Interviewer: The target is a PITH domain-containing protein, possibly just one domain of it: MSCRDEHDHDRHGEGHSHGHGHGDGDHDHDHDHGISDVQPNSLFSKIDLPNVSVLNSDHPAQNAIKPWSSRLDENTYIESDADDQLIIRIPFTGSVKIRSILIKSGPEAHTPSKISAFVNLDILDFDDAESKQPAQEFDIVQSREVGEYAVNSKFSRAQTLTLFIPSAQGADTARIYFIGILGEFTQLTEQPLISIYEANANPADHEKIKGTGGPSFDFSY

The starting design is a 66-residue minibinder: SEEIEREIRELERQIAELKEEIKRVSEEIAREESPEEKKAKKKEVKKLYIRIYQLESIIHQLEAQL

In silico complex, binder last:
Amino acid sequence: MSCRDEHDHDRHGEGHSHGHGHGDGDHDHDHDHGISDVQPNSLFSKIDLPNVSVLNSDHPAQNAIKPWSSRLDENTYIESDADDQLIIRIPFTGSVKIRSILIKSGPEAHTPSKISAFVNLDILDFDDAESKQPAQEFDIVQSREVGEYAVNSKFSRAQTLTLFIPSAQGADTARIYFIGILGEFTQLTEQPLISIYEANANPADHEKIKGTGGPSFDFSY
Amino acid sequence: SEEIEREIRELERQIAELKEEIKRVSEEIAREESPEEKKAKKKEVKKLYIRIYQLESIIHQLEAQL
Repeated sequence: MSCRDEHDHDRHGEGHSHGHGHGDGDHDHDHDHGISDVQPNSLFSKIDLPNVSVLNSDHPAQNAIKPWSSRLDENTYIESDADDQLIIRIPFTGSVKIRSILIKSGPEAHTPSKISAFVNLDILDFDDAESKQPAQEFDIVQSREVGEYAVNSKFSRAQTLTLFIPSAQGADTARIYFIGILGEFTQLTEQPLISIYEANANPADHEKIKGTGGPSFDFSY
Repeated sequence: SEEIEREIRELERQIAELKEEIKRVSEEIAREESPEEKKAKKKEVKKLYIRIYQLESIIHQLEAQL
């Protein structure tokens, strides 16, 4: 649902042709792109994107909070303005379990020194961010690639994620190209147990009635 | 209530004033040639945006009471 998705959204309409003449090695190009560049654990669709925000940047937070398929795009980014600090607030449309945070930043000394992550905590300014205990901190390595930072159990029911960058690694500003969130929907749906139990028909699955997302039907049945 | 709505309108007026101050300081930044002075003015703009953010948070809380 980014600016890039608007272009793909229109072309993936019902009438898209399968017979473009792009051999099997090239596949139907719309299928190749979608299949090879999909992260099924991405929580991007669960981000309340109109309400993401960044403090100390002239760039909108959506320049970095973008779909997995845009993770390598360096044409859109956020960069700090007055100094090398940033606060990025990422609200979700519901409760999620975050398993890892993806960061692409830099170049070089514009890379954050570390990122402090706060869950479900209202961080109002930079003094607040310095004084409050984060759920986790990550030292960020200078890299041209997307880094993945696994999170602890404090992220299991996140409704808001706030990221604090206290400094860059020597540059006057910090720059972030991509922020991604991997995980799963943690809110149990109160679905009728009959539909879940009848689909699984396996007594051992009762300890799995936590309502894991999607059909958990065991095909080996 | 009318009191809550009046409070919201006053906070919105304060935000509008802060946005006008940001516009003025940003114009000063564009004209400023001293790197040190430019950086100081950017820090002033940073503080103004933080204040706006805090006021918007209060408005959001008040709107939930309507």

Where do they meet?

Designer: On a patch of the target made mostly of loops, with acidic Asp81, Asp83 and Asp125 alongside hydrophobic Leu55, Leu124 and Phe126. The structures are modelled and the binding effects predicted from them, so nothing here is measured.

The binder uses its second helix. Its Lys42 rests against target Asp81 and Ala82, forming a salt bridge with Asp81. Its Lys46 lies against target Asn56, Ala82 and Phe126, with a salt bridge to Asp83 and a hydrogen bond to Gln85. Further along, binder Ile50 meets target Asp125 and Phe126, binder Tyr53 meets Leu55, Arg89 and Leu124, and binder Gln54 hydrogen-bonds to Asp125.

Interviewer: Should Lys46Ala with Ile50Leu be considered a predicted gain in binding?

Designer: No, a large loss is predicted, and the binder has no reliable placement. Alanine cannot supply the lysine's bonds to target Asp83 and Gln85, while leucine changes the shape presented to Asp125 and Phe126. Either mutation could be responsible.

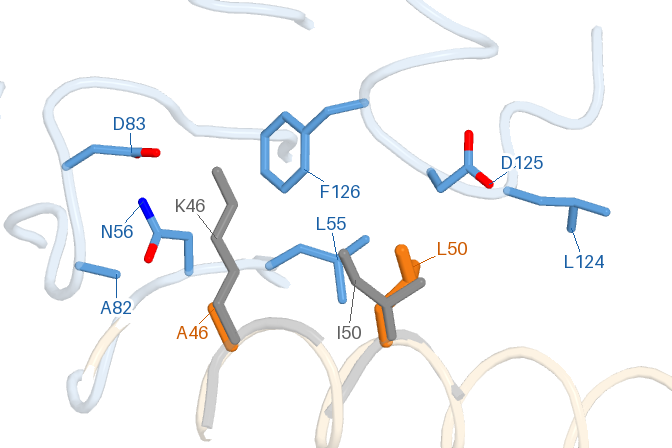
Lys46Ala and Ile50Leu near target Asp83, Asp125 and Phe126, with old side chains gray, new ones orange and target residues blue. Throughout, dashed lines are the polar contacts of just the one model drawn; the text counts only contacts that most of the models share.

Interviewer: How would you tag Lys46Gly: better, worse or a tie?

Designer: Far worse in the prediction, with no dependable binding position. Glycine removes both the charge that pairs with target Asp83 and the carbon chain beside Phe126, and it may loosen the helix. This single mutation suggests the lysine matters a great deal.

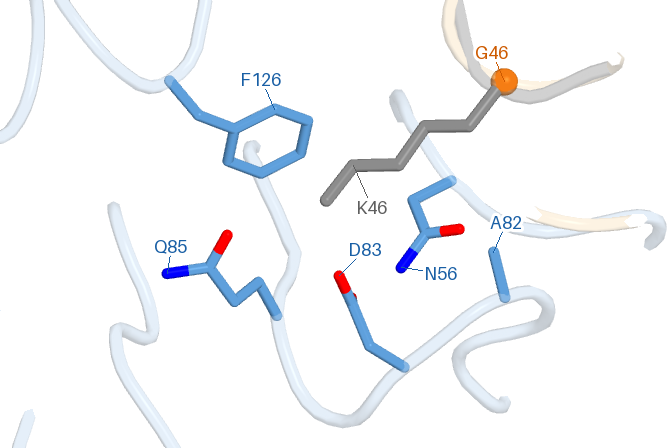
Lys46Gly among target Asn56, Asp83, Gln85 and Phe126.

Interviewer: Is Lys46Ser with Tyr53Glu expected to be a stronger binder or a weaker one?

Designer: A much weaker one, as modelled, and its position is uncertain. Besides losing the lysine, it gives up a tyrosine that covers target Leu55 and Leu124 and hydrogen-bonds to Arg89. Glutamate could in principle pair with that arginine, but probably suits the leucines poorly. The two effects cannot be separated.

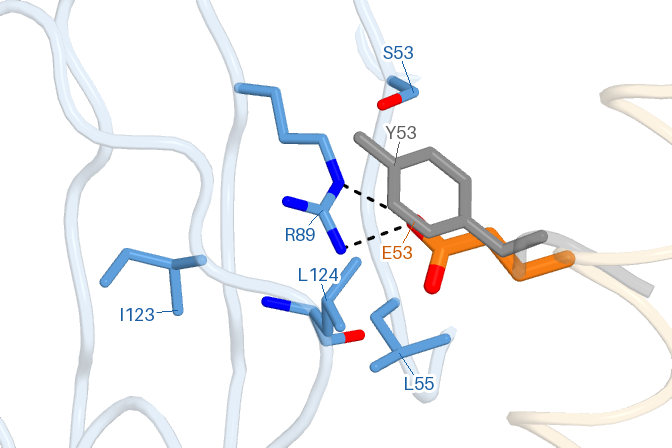
Tyr53Glu beside target Leu55, Arg89 and Leu124.

Interviewer: Rate Lys43Ile with Lys46Arg as positive, negative or null for predicted affinity.

Designer: Strongly negative, most likely, and no convincing complex is predicted. Binder Lys43 only grazes target Ala82 and Asp83, though isoleucine removes a positive charge near that acidic loop. Arginine keeps the charge at position 46 but has a broader tip. The contacts do not show which matters more.

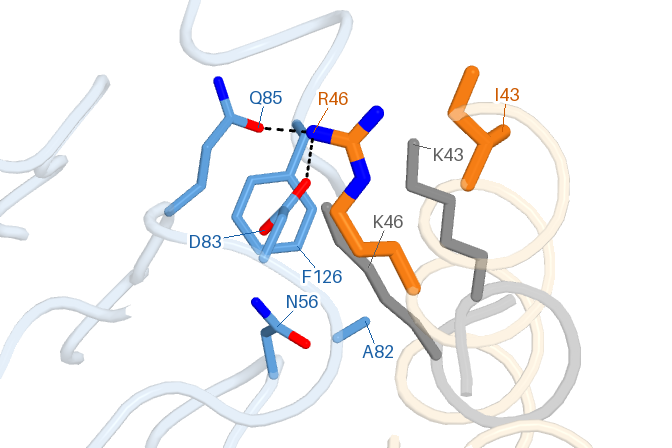
Lys46Arg and Lys43Ile near target Ala82, Asp83 and Gln85.

Interviewer: Does Lys42Trp with Tyr53Trp disrupt the modelled association?

Designer: Yes, severe disruption is predicted, leaving no settled arrangement. One tryptophan removes the salt bridge to target Asp81, and the other replaces the tyrosine that hydrogen-bonds to target Arg89. Either bulky ring might also crowd the interface.

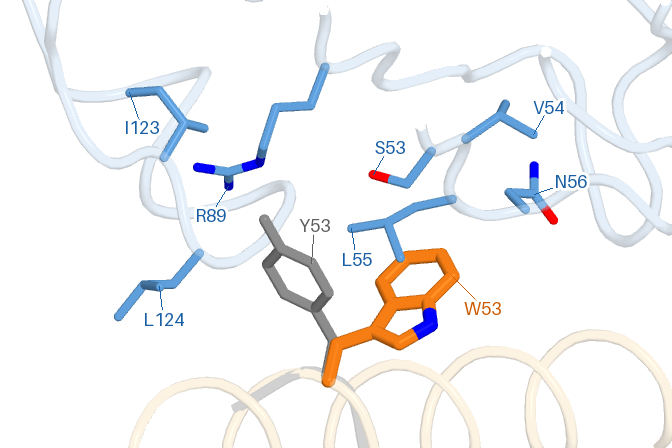
Tyr53Trp beside target Leu55, Arg89 and Leu124.

Interviewer: Predict the consequence of Lys46Ser alone for target engagement.

Designer: Probably much weaker engagement, with no trustworthy fit in the model. Serine can hydrogen-bond, but it is uncharged and likely too short to reach target Asp83 and Gln85. It produces a large predicted loss even with binder Tyr53 intact.

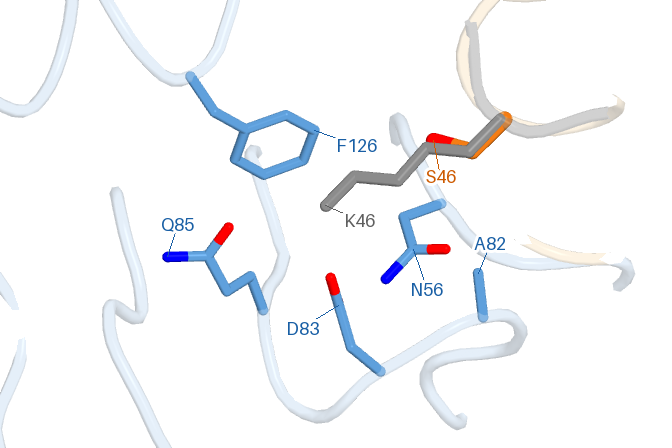
Lys46Ser among target Asn56, Asp83, Gln85 and Phe126.

Interviewer: Does Lys46Trp count as a predicted gain-of-binding variant?

Designer: No, it is predicted to lose binding, though less drastically than with glycine or serine. Its placement is uncertain too. The ring might recover some contact with target Phe126, but cannot form a salt bridge with Asp83. The starting design remains the parent sequence.

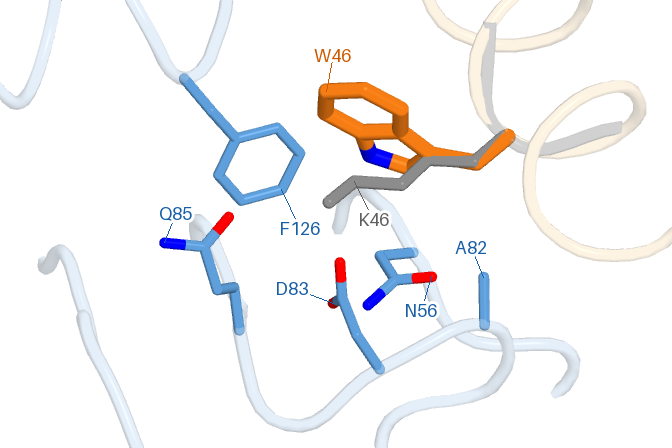
Lys46Trp near target Asn56, Asp83 and Phe126.

Interviewer: Better, worse or a tie for Lys42Gly with Lys46Arg?

Designer: Better, by prediction, and both mutations enter the parent sequence. Gly42 gives up the salt bridge to target Asp81 and only brushes Ala82 and Asp83. Arg46 keeps the bonds to target Asp83 and Gln85 and still lies against Asn56 and Phe126.

The binder shifts, bringing its Val45 onto target Ala82 and its Tyr49 onto target Asn56 and Ser57. Removing the side chain at position 42 may let the helix settle differently, although this pair alone cannot assign the credit.

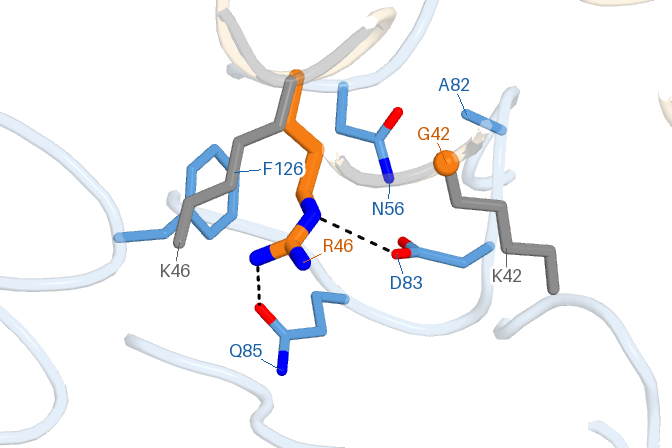
Lys46Arg and Lys42Gly near target Ala82, Asp83, Gln85 and Phe126.

Interviewer: Is Gln14Ile with Gln54Tyr predicted to be stronger or weaker than that parent sequence?

Designer: Neither; it is expected to bind about equally, so neither mutation is kept. Binder position 14, on the first helix, makes no lasting target contact before or after. Nor does position 54, which in this parent sequence already lacks its hydrogen bond. The binder moves and its Ile50 leaves target Asp125, at no apparent net cost.

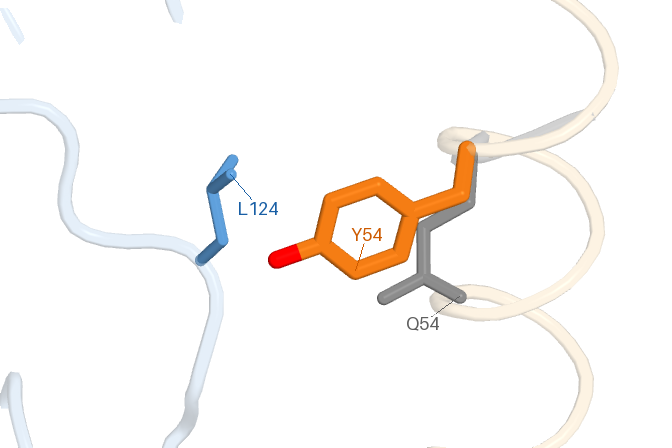
Gln54Tyr with target Leu124.

Interviewer: Is Tyr49Asn with Arg51Ile positive, negative or null for computed affinity?

Designer: Most likely very negative, and the model finds no secure placement. Binder Tyr49 lies across target Asn56, Ser57 and Asp81 and hydrogen-bonds to Asp81, and asparagine lacks its reach and broad ring. Since binder Arg51 has no persistent contact, losing the tyrosine is the likelier cause, though it is not isolated.

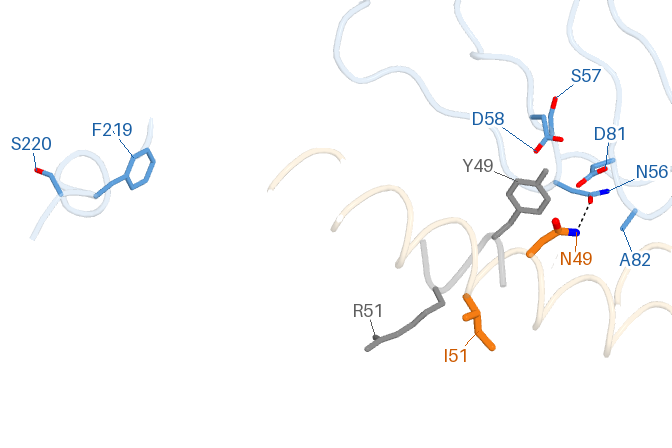
Tyr49Asn and Arg51Ile with target Asn56, Ser57, Asp58 and Asp81.

Interviewer: Is Val45Met with Arg51Phe expected to disrupt association?

Designer: Yes, the predicted disruption is large, with no clear binding position. The compact binder Val45 sits against target Ala82, where a longer methionine may not fit. Phenylalanine at position 51 also removes a positive charge from a binder facing an acidic site, which could contribute.

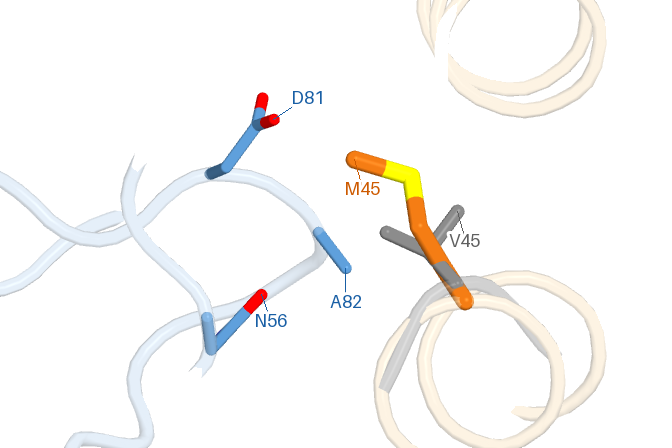
Val45Met beside target Asn56, Asp81 and Ala82.

Interviewer: What is the predicted effect of Glu7Gln with Arg46Glu on engagement?

Designer: Probably far weaker engagement, without a reliable modelled complex. Binder Glu7, on the first helix, has no regular contact with the target. Arg46, however, pairs with target Asp83, so glutamate there would put like charges together. That repulsion is the more plausible explanation.

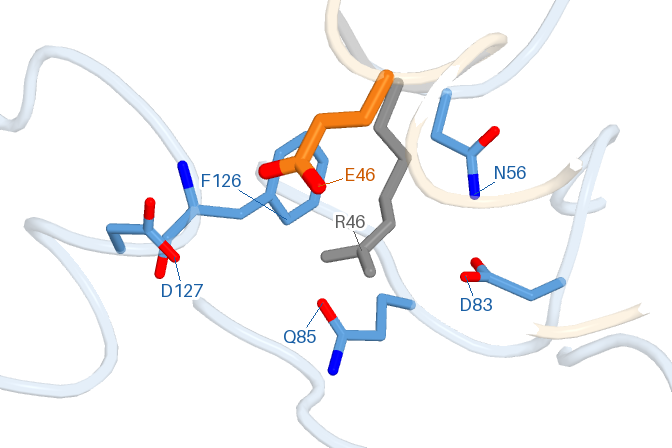
Arg46Glu among target Asp83, Gln85, Phe126 and Asp127.

Interviewer: Should Gly42Lys with Arg51Gly be expected to gain binding?

Designer: No, predicted binding is about neutral, and the parent sequence stays. The binder shifts, and the restored Lys42 touches target Ala82 and Asp83 without regaining its salt bridge to Asp81. Position 51 still has no stable contact. Lysine at 42 therefore seems tolerable alongside Arg46, unless the two mutations offset each other.

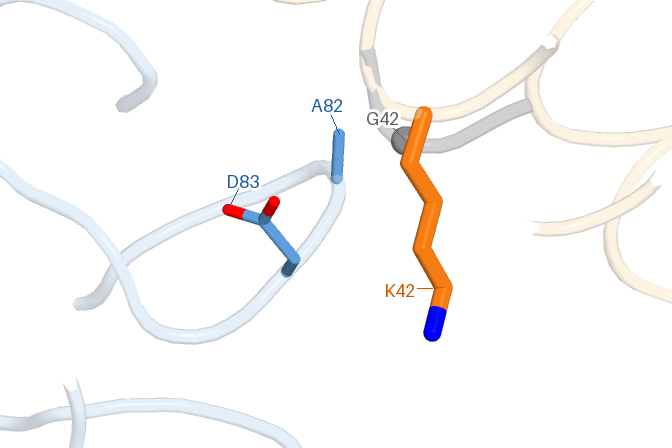
Gly42Lys beside target Ala82 and Asp83.

Interviewer: Tag Arg51Lys as better, worse or a tie.

Designer: A predicted tie, and it is not carried forward. Neither side chain holds a contact with the target, and both are positive, so the interface presumably sees little difference.

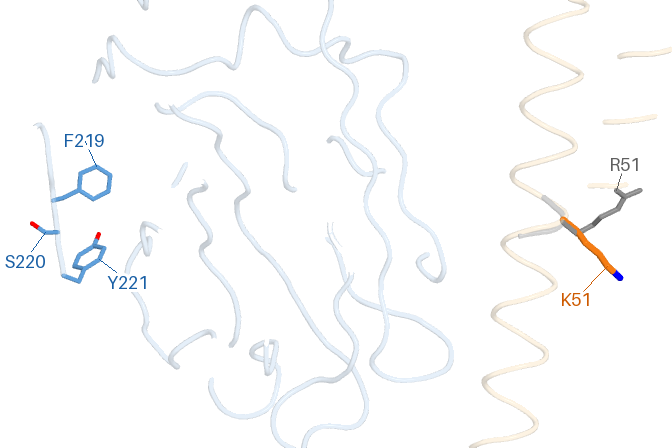
Arg51Lys with target Phe219, Ser220 and Tyr221.

Interviewer: Which describes Arg46Lys in the predictions: stronger than the parent sequence, or weaker?

Designer: A much stronger predicted binder, and it becomes the parent sequence. Like arginine, lysine bonds to target Asp83 and Gln85 and lies against Asn56 and Phe126. The binder shifts, and its Ile50 loses contact with target Phe126. The contacts alone do not explain the gain; perhaps lysine's smaller tip fits this spot more comfortably.

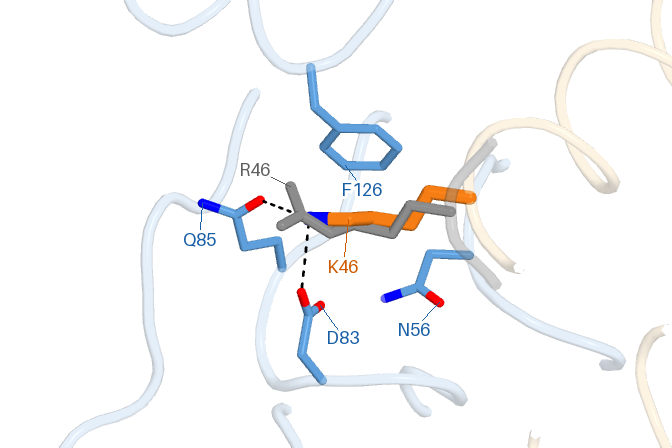
Arg46Lys among target Asn56, Asp83, Gln85 and Phe126.

Interviewer: How does Val45Phe rate for predicted affinity: positive, negative or null?

Designer: Sharply negative, most likely, so valine stays. The model cannot place this variant with any certainty. A phenyl ring probably needs more room than exists against target Ala82, which also fits the result for the methionine-containing variant.

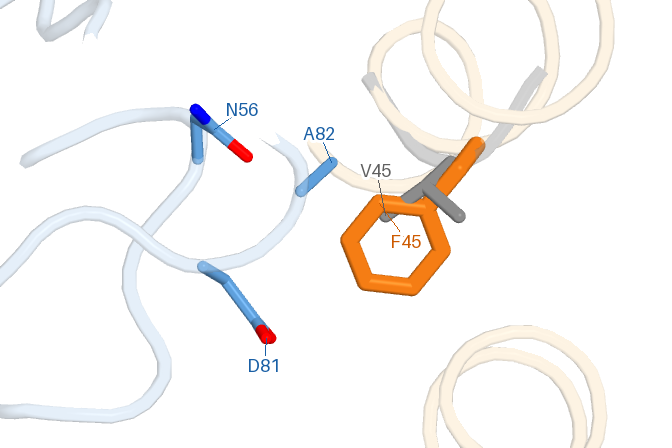
Val45Phe beside target Asn56, Asp81 and Ala82.

Interviewer: Which design ranks best overall?

Designer: The one with Gly42 and Lys46: SEEIEREIRELERQIAELKEEIKRVSEEIAREESPEEKKAKGKEVKKLYIRIYQLESIIHQLEAQL

It differs from the start only by Lys42Gly, yet is predicted to bind far better, with a confidently modelled interface. That isolates the glycine's benefit when position 46 is lysine. The binder's first helix also takes part, with Ser26 hydrogen-bonding to target Asp81 and Ile29 touching target Ala82.

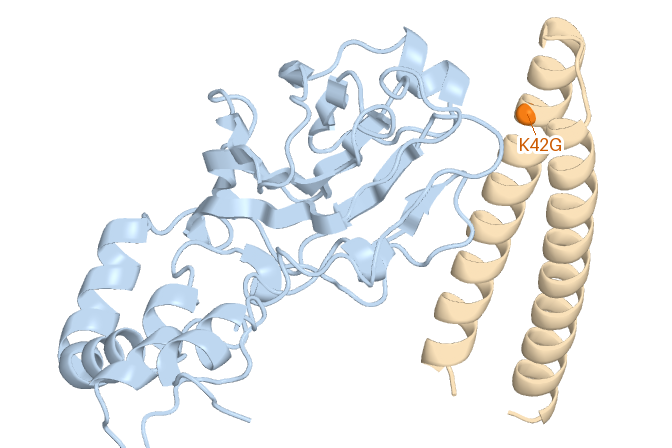
The final complex, with the target pale blue, the binder pale orange and the Lys42Gly site marked by orange spheres.

Interviewer: What does this target want from a binder?

Designer: The predictions favor lysine at binder position 46, reaching past target Asn56 and Phe126 to bond with Asp83 and Gln85. Arginine can make those bonds but ranks well below it alongside Gly42. With Lys46 in place, they favor glycine over lysine at 42, even at the cost of a salt bridge, and compact valine at 45 against target Ala82.

The favored design also keeps Tyr49 spread over target Asn56, Ser57 and Asp58, hydrogen-bonding to Asp81 and the Asp58 backbone. Its hydrophobic Ile50 meets target Leu55 and Asp125, and its aromatic Tyr53 covers target Ser53, Leu55 and Arg89. These three binder positions change only in paired mutations, so their individual requirements are less certain.

The predictions argue against short, aromatic or acidic side chains at 46 and extra bulk at 45, and show no gain from the mutations at binder positions 14, 51 and 54.